# Side-chain edits in a nanobody designed against ribosomal protein L7ae

## Sequences and site

The target is the 50S ribosomal protein L7ae from Bacillota: MERSKTESYLGFARRAGKLTLGINGTAASKKVFLLVADEGASENSKKEIQKLRARFSCPLVWVEGLGGMVGKEGCRLAAVRDRGLAAAIGREHPEALQEEERP

The starting nanobody is: QVQLVESGGGLVQPGGSLRLSCAASGFISDDSVLIWVRQAPGKGPEWIAYIYLDIKIVRDDSTKGRFTISRDNAKNTLYLQMTSLKPEDTALYYCARDSLIGDGFEYRGPGTQVTVSS

Here is the predicted structure of the unmutated complex.
């Protein structure tokens, strides 16, 4: 089974207890260093995700098939709660530094 | 085939230091999470530290900065440096490999005993 580096970093974050899944879980978190969101999220979900991004003042990465990456079908958002893992994922998605220019 | 063998445990006085080693055969560090876990008598297993690529995560609430994880890829060996050891650090320490494929650990070693006592 082949994985992108992003999928591997998310798996590691989950194993280490540094990944929070879902919009509600993310909203309850105290410190988030990166948001990873599913490109197929509804427009209402995207609005909620952008509010969370603004609240945490962190980068936002958009991916296809987030649920498959984190092992939870239907997952639209994952919050990375480790600074090093957030940086590692961000290096795989340089376009995330330009949020208004998402792929 | 993957084999993990821990060493470096023993009896040590409070305040002492130990370096645990985990010798691995056949594993590829880029695809695996390497983990130190300990299990004290009568308690469940407790993860201590993870290493994946250049990312290290050490559990701060229980180790309070006294433990450091590292690896030597040329020797295919994982290390746990423990300092300022306390009686509550007494446990069986083992390493594990996880390729992040599926749930749980892919492999684990038999462990090395650390006993901290006066």
């Amino acid at each position: 089974m082949e994985r992108s580096k992003t999928e591997s970093y998310l798996g590691f974050a989950r194993r280490a207890g540094k990944l929070t899944l879902g919009i509600n879980g993310t909203a309850a978190s105290k410190k988030v260093f990166l948001l990873v969101a599913d490109e197929g999220a509804s427009e209402n979900s995207k609005k909620e995700i952008q509010k969370l991004r603004a609240r945490f003042s962190c980068p936002l990465v958009w991916v296809e098939g987030l649920g498959g990456m984190v092992g939870k079908e239907g997952c639209r958002l994952a919050a990375v709660r480790d600074r090093g893992l957030a940086a590692a994922i961000g290096r795989e998605h340089p376009e995330a530094l330009q949020e208004e220019e998402r792929p | 085939q993957v084999q993990l063998v821990e060493s470096g445990g023993g009896l040590v006085q409070p305040g002492g230091s130990l370096r645990l080693s985990c010798a691995a055969s056949g594993f590829i560090s880029d695809d695996s999470v390497l983990i130190w876990v300990r299990q004290a008598p009568g308690k469940g297993p407790e993860w201590i530290a993870y290493i994946y690529l250049d990312i290290k995560i050490v559990r701060d609430d229980s180790t309070k900065g006294r433990f450091t994880i590292s690896r030597d890829n040329a020797k295919n060996t994982l290390y746990l440096q423990m300092t300022s050891l306390k009686p509550e650090d007494t446990a069986l320490y083992y390493c594990a490999r996880d390729s992040l494929i599926g749930d749980g650990f892919e492999y684990r070693g038999p462990g090395t005993q650390v006993t901290v006592s006066s």

Numbering is sequential along each chain and follows no antibody scheme. All structures and outcomes are computed rather than measured, with each effect judged by comparing predicted interfaces.

The site is mostly helical and centres on target Phe12. Around this ring gather binder Val33 from CDR1, Tyr50, Tyr52, Ile55 and Ile57 from CDR2, and Leu100 from CDR3. Nearby, target Arg15 forms a salt bridge with binder Asp98 and a hydrogen bond with the backbone of binder Gly102.

Each variant is made from, and compared with, the template: the best design so far, initially the starting nanobody. All edits are in the binder.

## Variant 1: Tyr50→Trp

Tyr50→Trp, in CDR2, is predicted to be neutral. Both rings lie against target Phe12, Arg15 and Ala16, but tryptophan loses the hydrogen bond to the Arg15 backbone. Binder Ile55 and Ile57 gain contact with target Ala88 and Leu85, respectively, while binder Val33 and Leu100 lose Phe12. These changes may cancel out. The template keeps tyrosine.

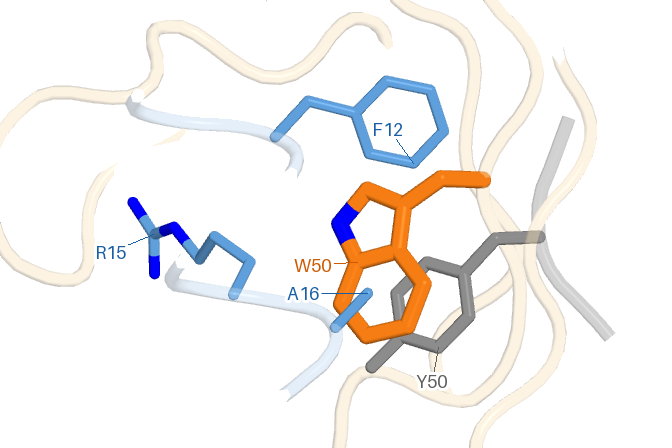
Tyr50→Trp, with the old side chain in gray, the new one in orange, and target Phe12, Arg15 and Ala16 in blue. In every panel, a dashed line is a polar contact in that particular model; some don't hold up in repeat predictions, and the text doesn't count them.

## Variant 2: Leu100→Gly

With Leu100→Gly in CDR3, predicted binding is reduced. Leucine covers target Ser8, Gly11 and Phe12, and its backbone hydrogen-bonds to target Arg3. The variant cannot be placed reliably. Since Gly11 has no side chain, leucine probably fills a hollow on the helix that a binder glycine would leave empty.

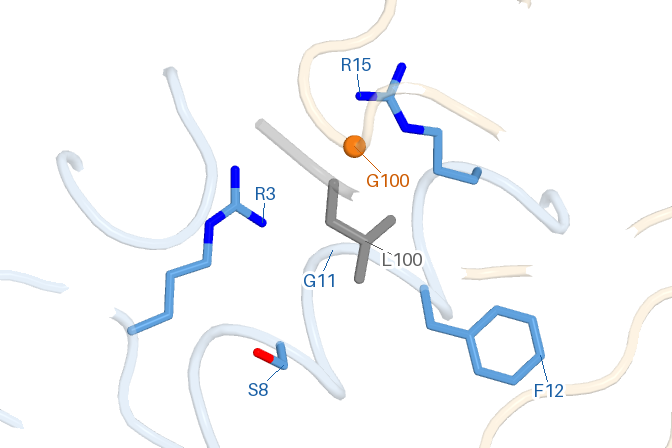
Leu100→Gly laid onto the template's pose, with target Arg3, Ser8, Gly11, Phe12 and Arg15.

## Variant 3: Ile51→Val + Ile101→Gln

The modelled interface deteriorates with Ile51→Val + Ile101→Gln. In the template, Ile51 of CDR2 only grazes target Phe12, and Ile101 of CDR3 brushes target Arg3 and Arg15. The variant's placement is uncertain. Such marginal contacts do not explain the decline, and either edit could be responsible.

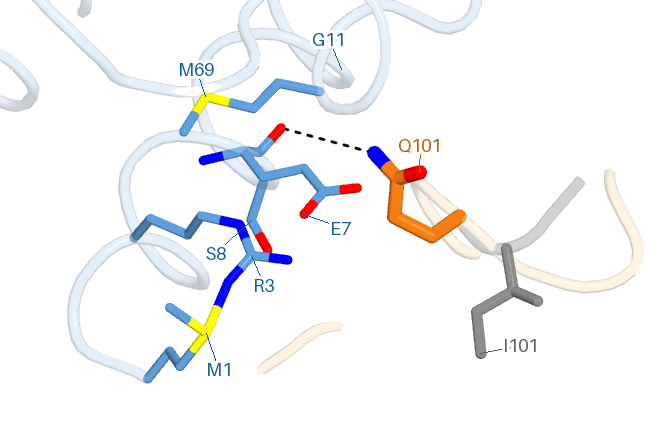
Ile101→Gln with target residues including Arg3, Glu7, Ser8 and Gly11.

## Variant 4: Val33→Tyr

Val33→Tyr, in CDR1, is predicted to be deleterious. The compact valine rests against target Phe12, whereas tyrosine yields no dependable model of the complex. With so many binder side chains already around Phe12, there may be no room for another ring.

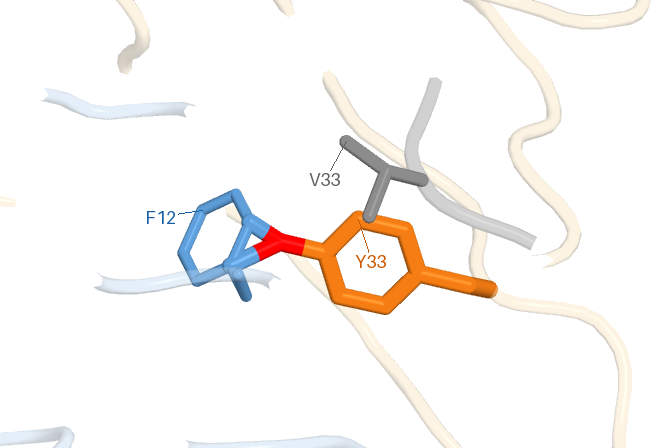
Val33→Tyr beside target Phe12.

## Variant 5: Ile55→Trp + Leu100→Ala

Ile55→Trp + Leu100→Ala reduces predicted binding. Ile55 in CDR2 spans target Phe12 and Leu85, while Leu100 lies along target Ser8, Gly11 and Phe12. The new contacts cannot be assigned. Tryptophan may crowd its neighbours, or alanine may be too short, in keeping with the glycine variant, but the pair cannot separate these possibilities.

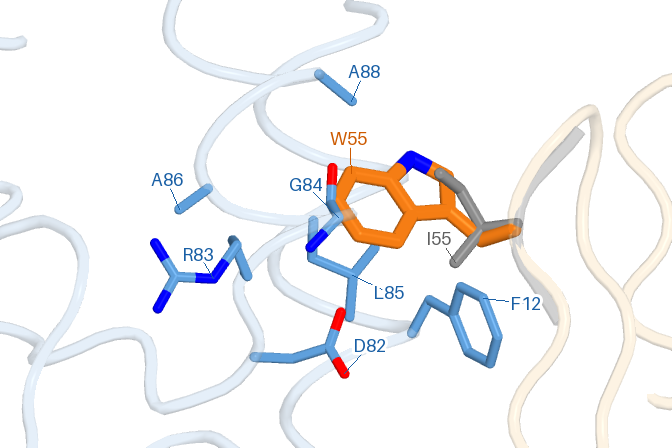
Ile55→Trp laid onto the template's pose, with target Phe12, Leu85, Ala88 and neighbours.

## Variant 6: Tyr52→Val

Predicted binding is reduced by Tyr52→Val in CDR2. Tyrosine extends across target Ser8, Tyr9 and Phe12, about a turn of helix, and the valine variant has no well-defined position on the target. A short, branched side chain probably cannot replace a broad ring against two aromatic partners, even though it is hydrophobic.

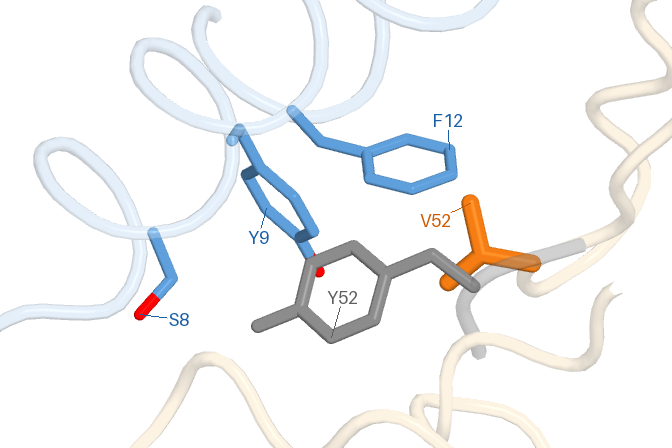
Tyr52→Val with target Ser8, Tyr9 and Phe12.

## Variant 7: Tyr50→Arg + Tyr52→His

Together, Tyr50→Arg + Tyr52→His are predicted to be deleterious. Both tyrosines contact target Phe12, with Tyr50 also reaching target Arg15 and Ala16, and Tyr52 reaching target Ser8 and Tyr9. The new arrangement is uncertain. Arginine might be repelled by Arg15, and histidine offers a smaller, more polar ring, but neither edit is tested alone.

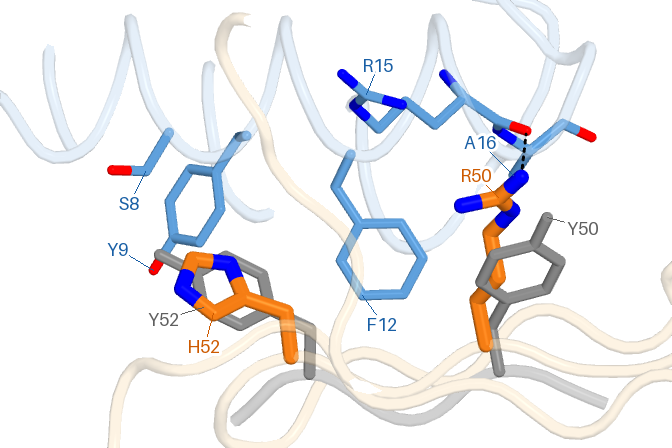
Tyr50→Arg + Tyr52→His with target Ser8, Tyr9, Phe12, Arg15 and Ala16.

## Variant 8: Ile57→Leu + Leu100→Gly

With Ile57→Leu + Leu100→Gly, the modelled interface deteriorates. Ile57 in CDR2 meets target Phe12, Ala16 and Lys18, and Leu100 covers the patch around target Gly11. No reliable complex emerges for the pair. Leu100→Gly is already unfavorable alone, so this comparison says little about position 57.

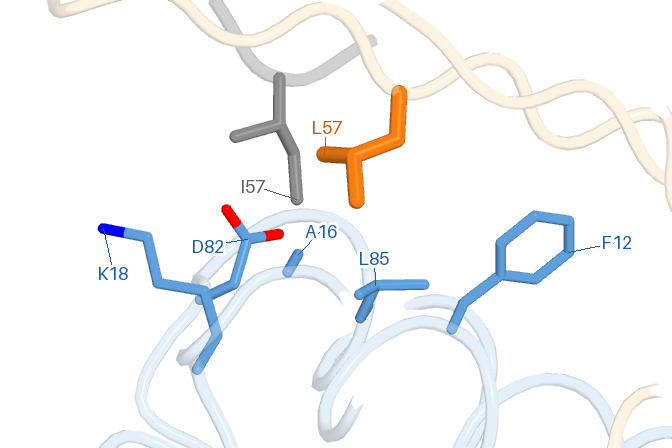
Ile57→Leu with target Phe12, Ala16, Lys18, Asp82 and Leu85.

## Variant 9: Leu53→Glu

Leu53→Glu, in CDR2, is predicted to be beneficial. Leucine simply leans on target Tyr9. Glutamate preserves that contact, adds a hydrogen bond to Tyr9 and forms a salt bridge with target Lys5. This edge of the site appears to suit a side chain whose carbon stem can lie against a ring while its charged tip finds polar partners. The variant replaces the starting design as the template.

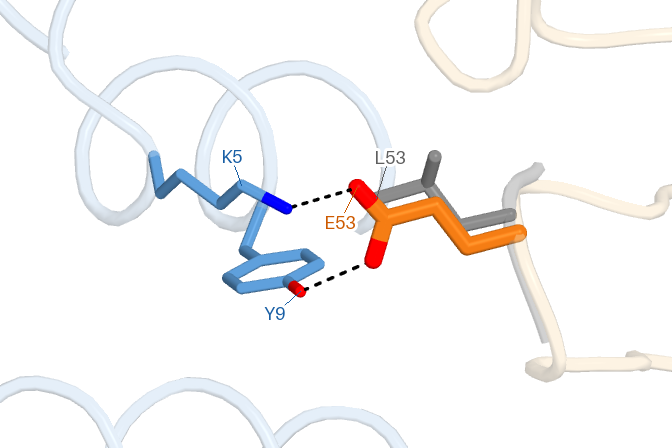
Leu53→Glu with target Lys5 and Tyr9.

## Variant 10: Val33→Tyr + Glu106→Asp

Predicted binding is greatly reduced by Val33→Tyr + Glu106→Asp. Val33 adjoins target Phe12, while Glu106 in CDR3 has no lasting contact with the target. The variant's geometry is unresolved. Crowding at position 33 is again plausible, but both the template and the second edit differ from variant 4, so the larger drop cannot be assigned to aspartate.

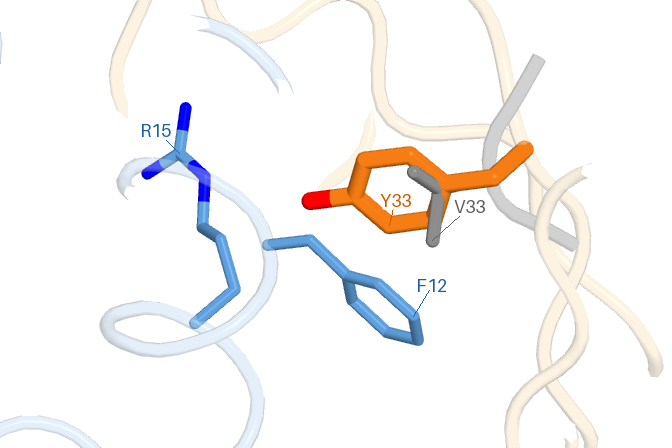
Val33→Tyr laid onto the template's pose, with target Phe12 and Arg15.

## Variant 11: Tyr52→Ser + Asp98→Leu

Tyr52→Ser + Asp98→Leu is predicted to be strongly deleterious. Serine removes the ring that covers target Ser8, Tyr9 and Phe12, and leucine removes the CDR3 charge that pairs with target Arg15. The nanobody can no longer be positioned with confidence. Both losses could matter, and their shares are unknown.

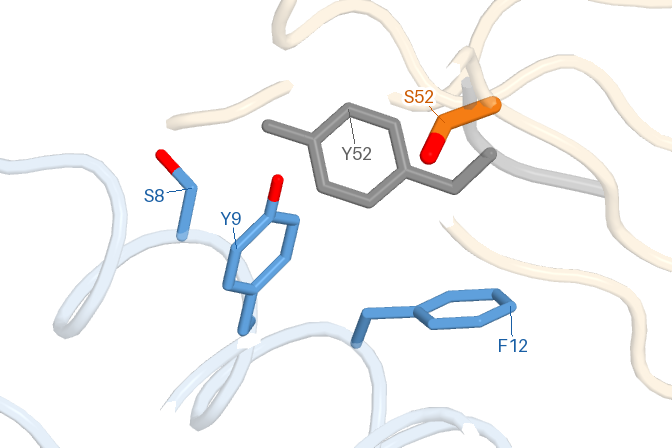
Tyr52→Ser with target Ser8, Tyr9 and Phe12.

## Variant 12: Lys56→Pro + Ile101→Arg

The modelled interface improves greatly with Lys56→Pro + Ile101→Arg. Lys56 in CDR2 has no consistent target partner, and proline only skims target Asp82. In CDR3, Ile101 lightly contacts target Arg3 and Arg15, and arginine just reaches Arg3. Elsewhere, the backbone hydrogen bond of binder Leu100 switches from Arg3 to Arg15, and binder Glu53 loses its packing against target Tyr9.

The edited residues' own contacts do not explain so large a gain. Proline may stiffen CDR2, or arginine may help reposition CDR3, but neither can be credited alone. Both edits join Glu53 in the template.

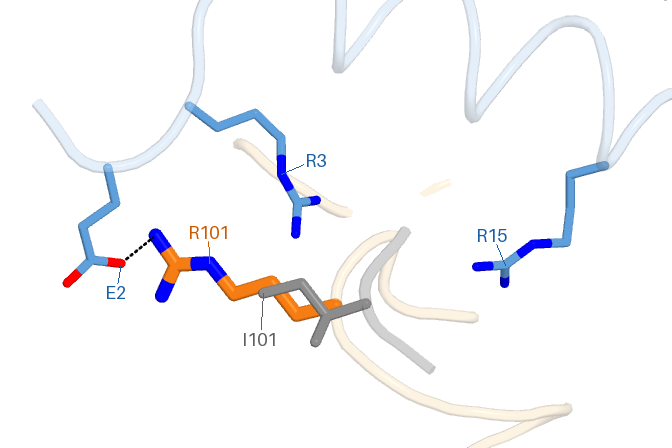
Ile101→Arg with target Glu2, Arg3 and Arg15.

## Variant 13: Ile51→Leu + Gly104→Tyr

Ile51→Leu + Gly104→Tyr sharply reduces predicted binding. Position 51 keeps its faint contact with target Phe12. In CDR3, Gly104 has no regular partner on the target, whereas tyrosine lies against target Arg15. The contacts therefore do not explain the loss. One possibility is that CDR3 needs a backbone shape that glycine adopts more easily.

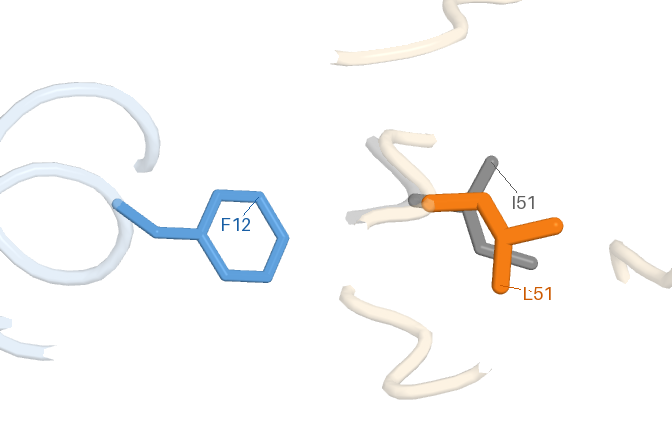
Ile51→Leu beside target Phe12.

## Variant 14: Ile57→Glu

Ile57→Glu is predicted to be highly deleterious. In the current template, isoleucine sits among target Phe12, Ala16, Lys18 and Asp82; with glutamate, the complex is too uncertain to interpret. Although Lys18 offers a positive charge, a carboxylate here would probably shed water against nonpolar neighbours and might be repelled by Asp82.

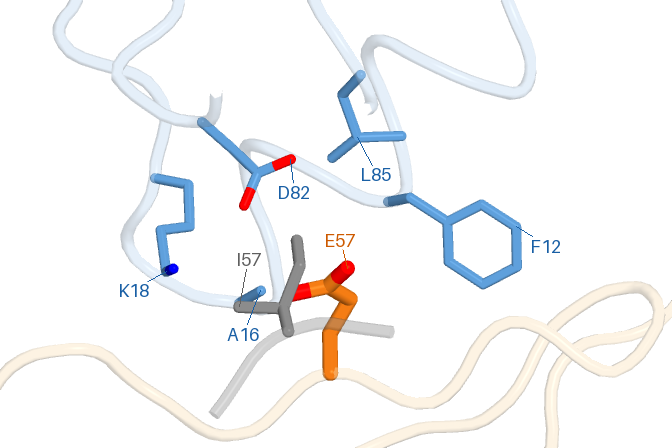
Ile57→Glu with target Phe12, Ala16, Lys18, Asp82 and Leu85.

## Variant 15: Val33→Pro + Arg101→Tyr

With Val33→Pro + Arg101→Tyr, the modelled interface deteriorates markedly. Proline retains valine's contact with target Phe12, and tyrosine lies more fully against target Arg3 than arginine does. However, binder Ile55 loses Phe12, and the binder Leu100 backbone loses its hydrogen bond to target Arg15. These central losses may outweigh the peripheral gain, though which edit causes them is unknown.

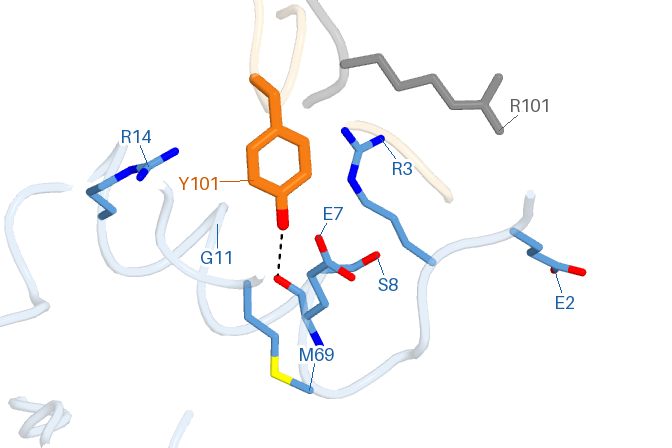
Arg101→Tyr with target residues including Glu2, Arg3, Glu7 and Arg14.

## Variant 16: Ile55→Met + Ser99→Asp

Predicted binding is reduced with Ile55→Met + Ser99→Asp. Ile55 now contacts target Tyr9, Phe12 and Leu85, of which methionine misses Phe12. In CDR3, serine and aspartate both hydrogen-bond to target Arg15 through the backbone, and binder Leu100 gains packing against Arg15. Thinner coverage of Phe12 is a plausible cause, although the added charge could also contribute.

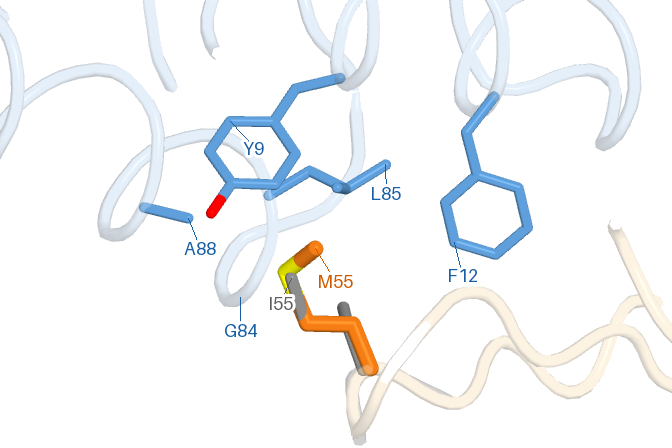
Ile55→Met with target Tyr9, Phe12, Gly84, Leu85 and Ala88.

## Variant 17: Ile57→Trp + Arg101→Gln

Ile57→Trp + Arg101→Gln is predicted to be strongly deleterious. Ile57 fits among target Phe12, Ala16, Lys18 and Asp82, whereas Arg101 hardly meets target Arg3. Neither replacement can be located reliably. Tryptophan may be too bulky for this space, but a cost from losing arginine cannot be excluded.

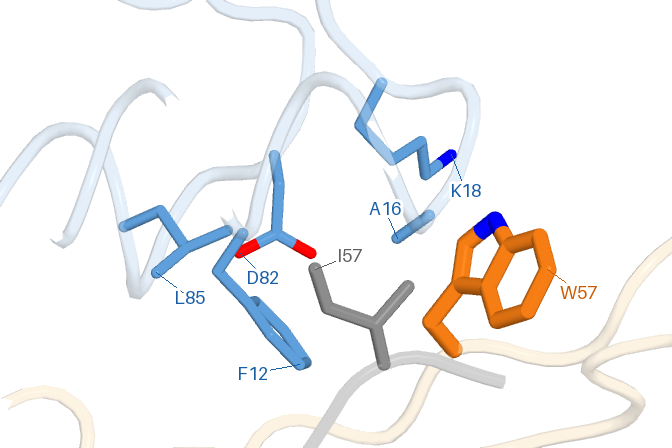
Ile57→Trp with target Phe12, Ala16, Lys18, Asp82 and Leu85.

## Variant 18: Ile57→Leu

On its own, Ile57→Leu greatly reduces predicted binding. Isoleucine's contacts with target Phe12, Ala16, Lys18 and Asp82 give way to a poorly defined complex. Leucine has the same size and similar hydrophobicity but branches one carbon farther from the backbone, which suggests that shape matters at this position.

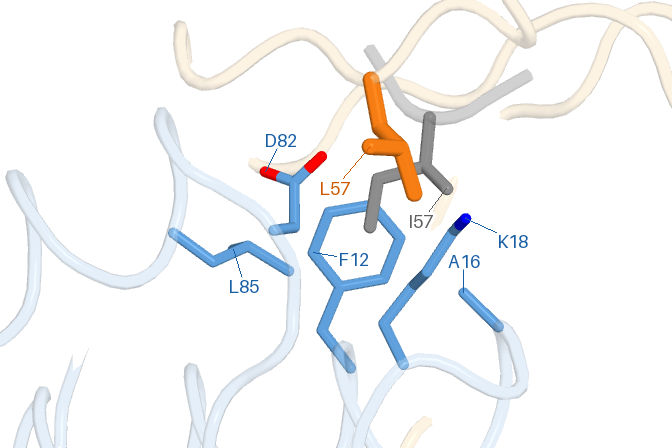
Ile57→Leu amid target Phe12, Ala16, Lys18, Asp82 and Leu85.

## The final design

The best design is variant 12, which carries Leu53→Glu + Lys56→Pro + Ile101→Arg: QVQLVESGGGLVQPGGSLRLSCAASGFISDDSVLIWVRQAPGKGPEWIAYIYEDIPIVRDDSTKGRFTISRDNAKNTLYLQMTSLKPEDTALYYCARDSLRGDGFEYRGPGTQVTVSS

Its predicted binding is greatly improved over the start, and its interface is modelled with moderate confidence.

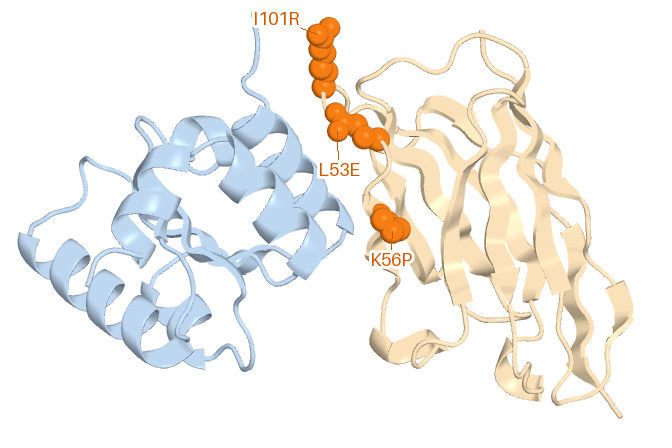
The final complex, with the target in pale blue, the binder in pale orange, and binder Glu53, Pro56 and Arg101 side chains as orange spheres.

## What this target wants from a binder

The predictions favor a close-fitting nonpolar cluster around target Phe12. The binder supplies a compact valine at 33, aromatic rings at 50 and 52, isoleucines at 55 and 57, and a leucine at 100. Single edits support the choices at 33, 52, 57 and 100, while the case for Ile55 rests on paired edits. Position 50 accepts tyrosine or tryptophan.

Around that cluster, the predictions favor complementary polar groups. Binder Glu53 meets target Lys5 and Tyr9, while binder Asp98 and the backbone at 99 and 100 hold target Arg15. Binder Pro56 and Arg101 are favored as a pair, possibly through loop shape.

The models argue against a large ring at 33, against small side chains at 52 or 100, and against a negative charge or altered branching at 57. They also caution against judging an edit by the packing it adds, since variants with new contacts on target Arg3 or Arg15 can still have poorer predicted interfaces.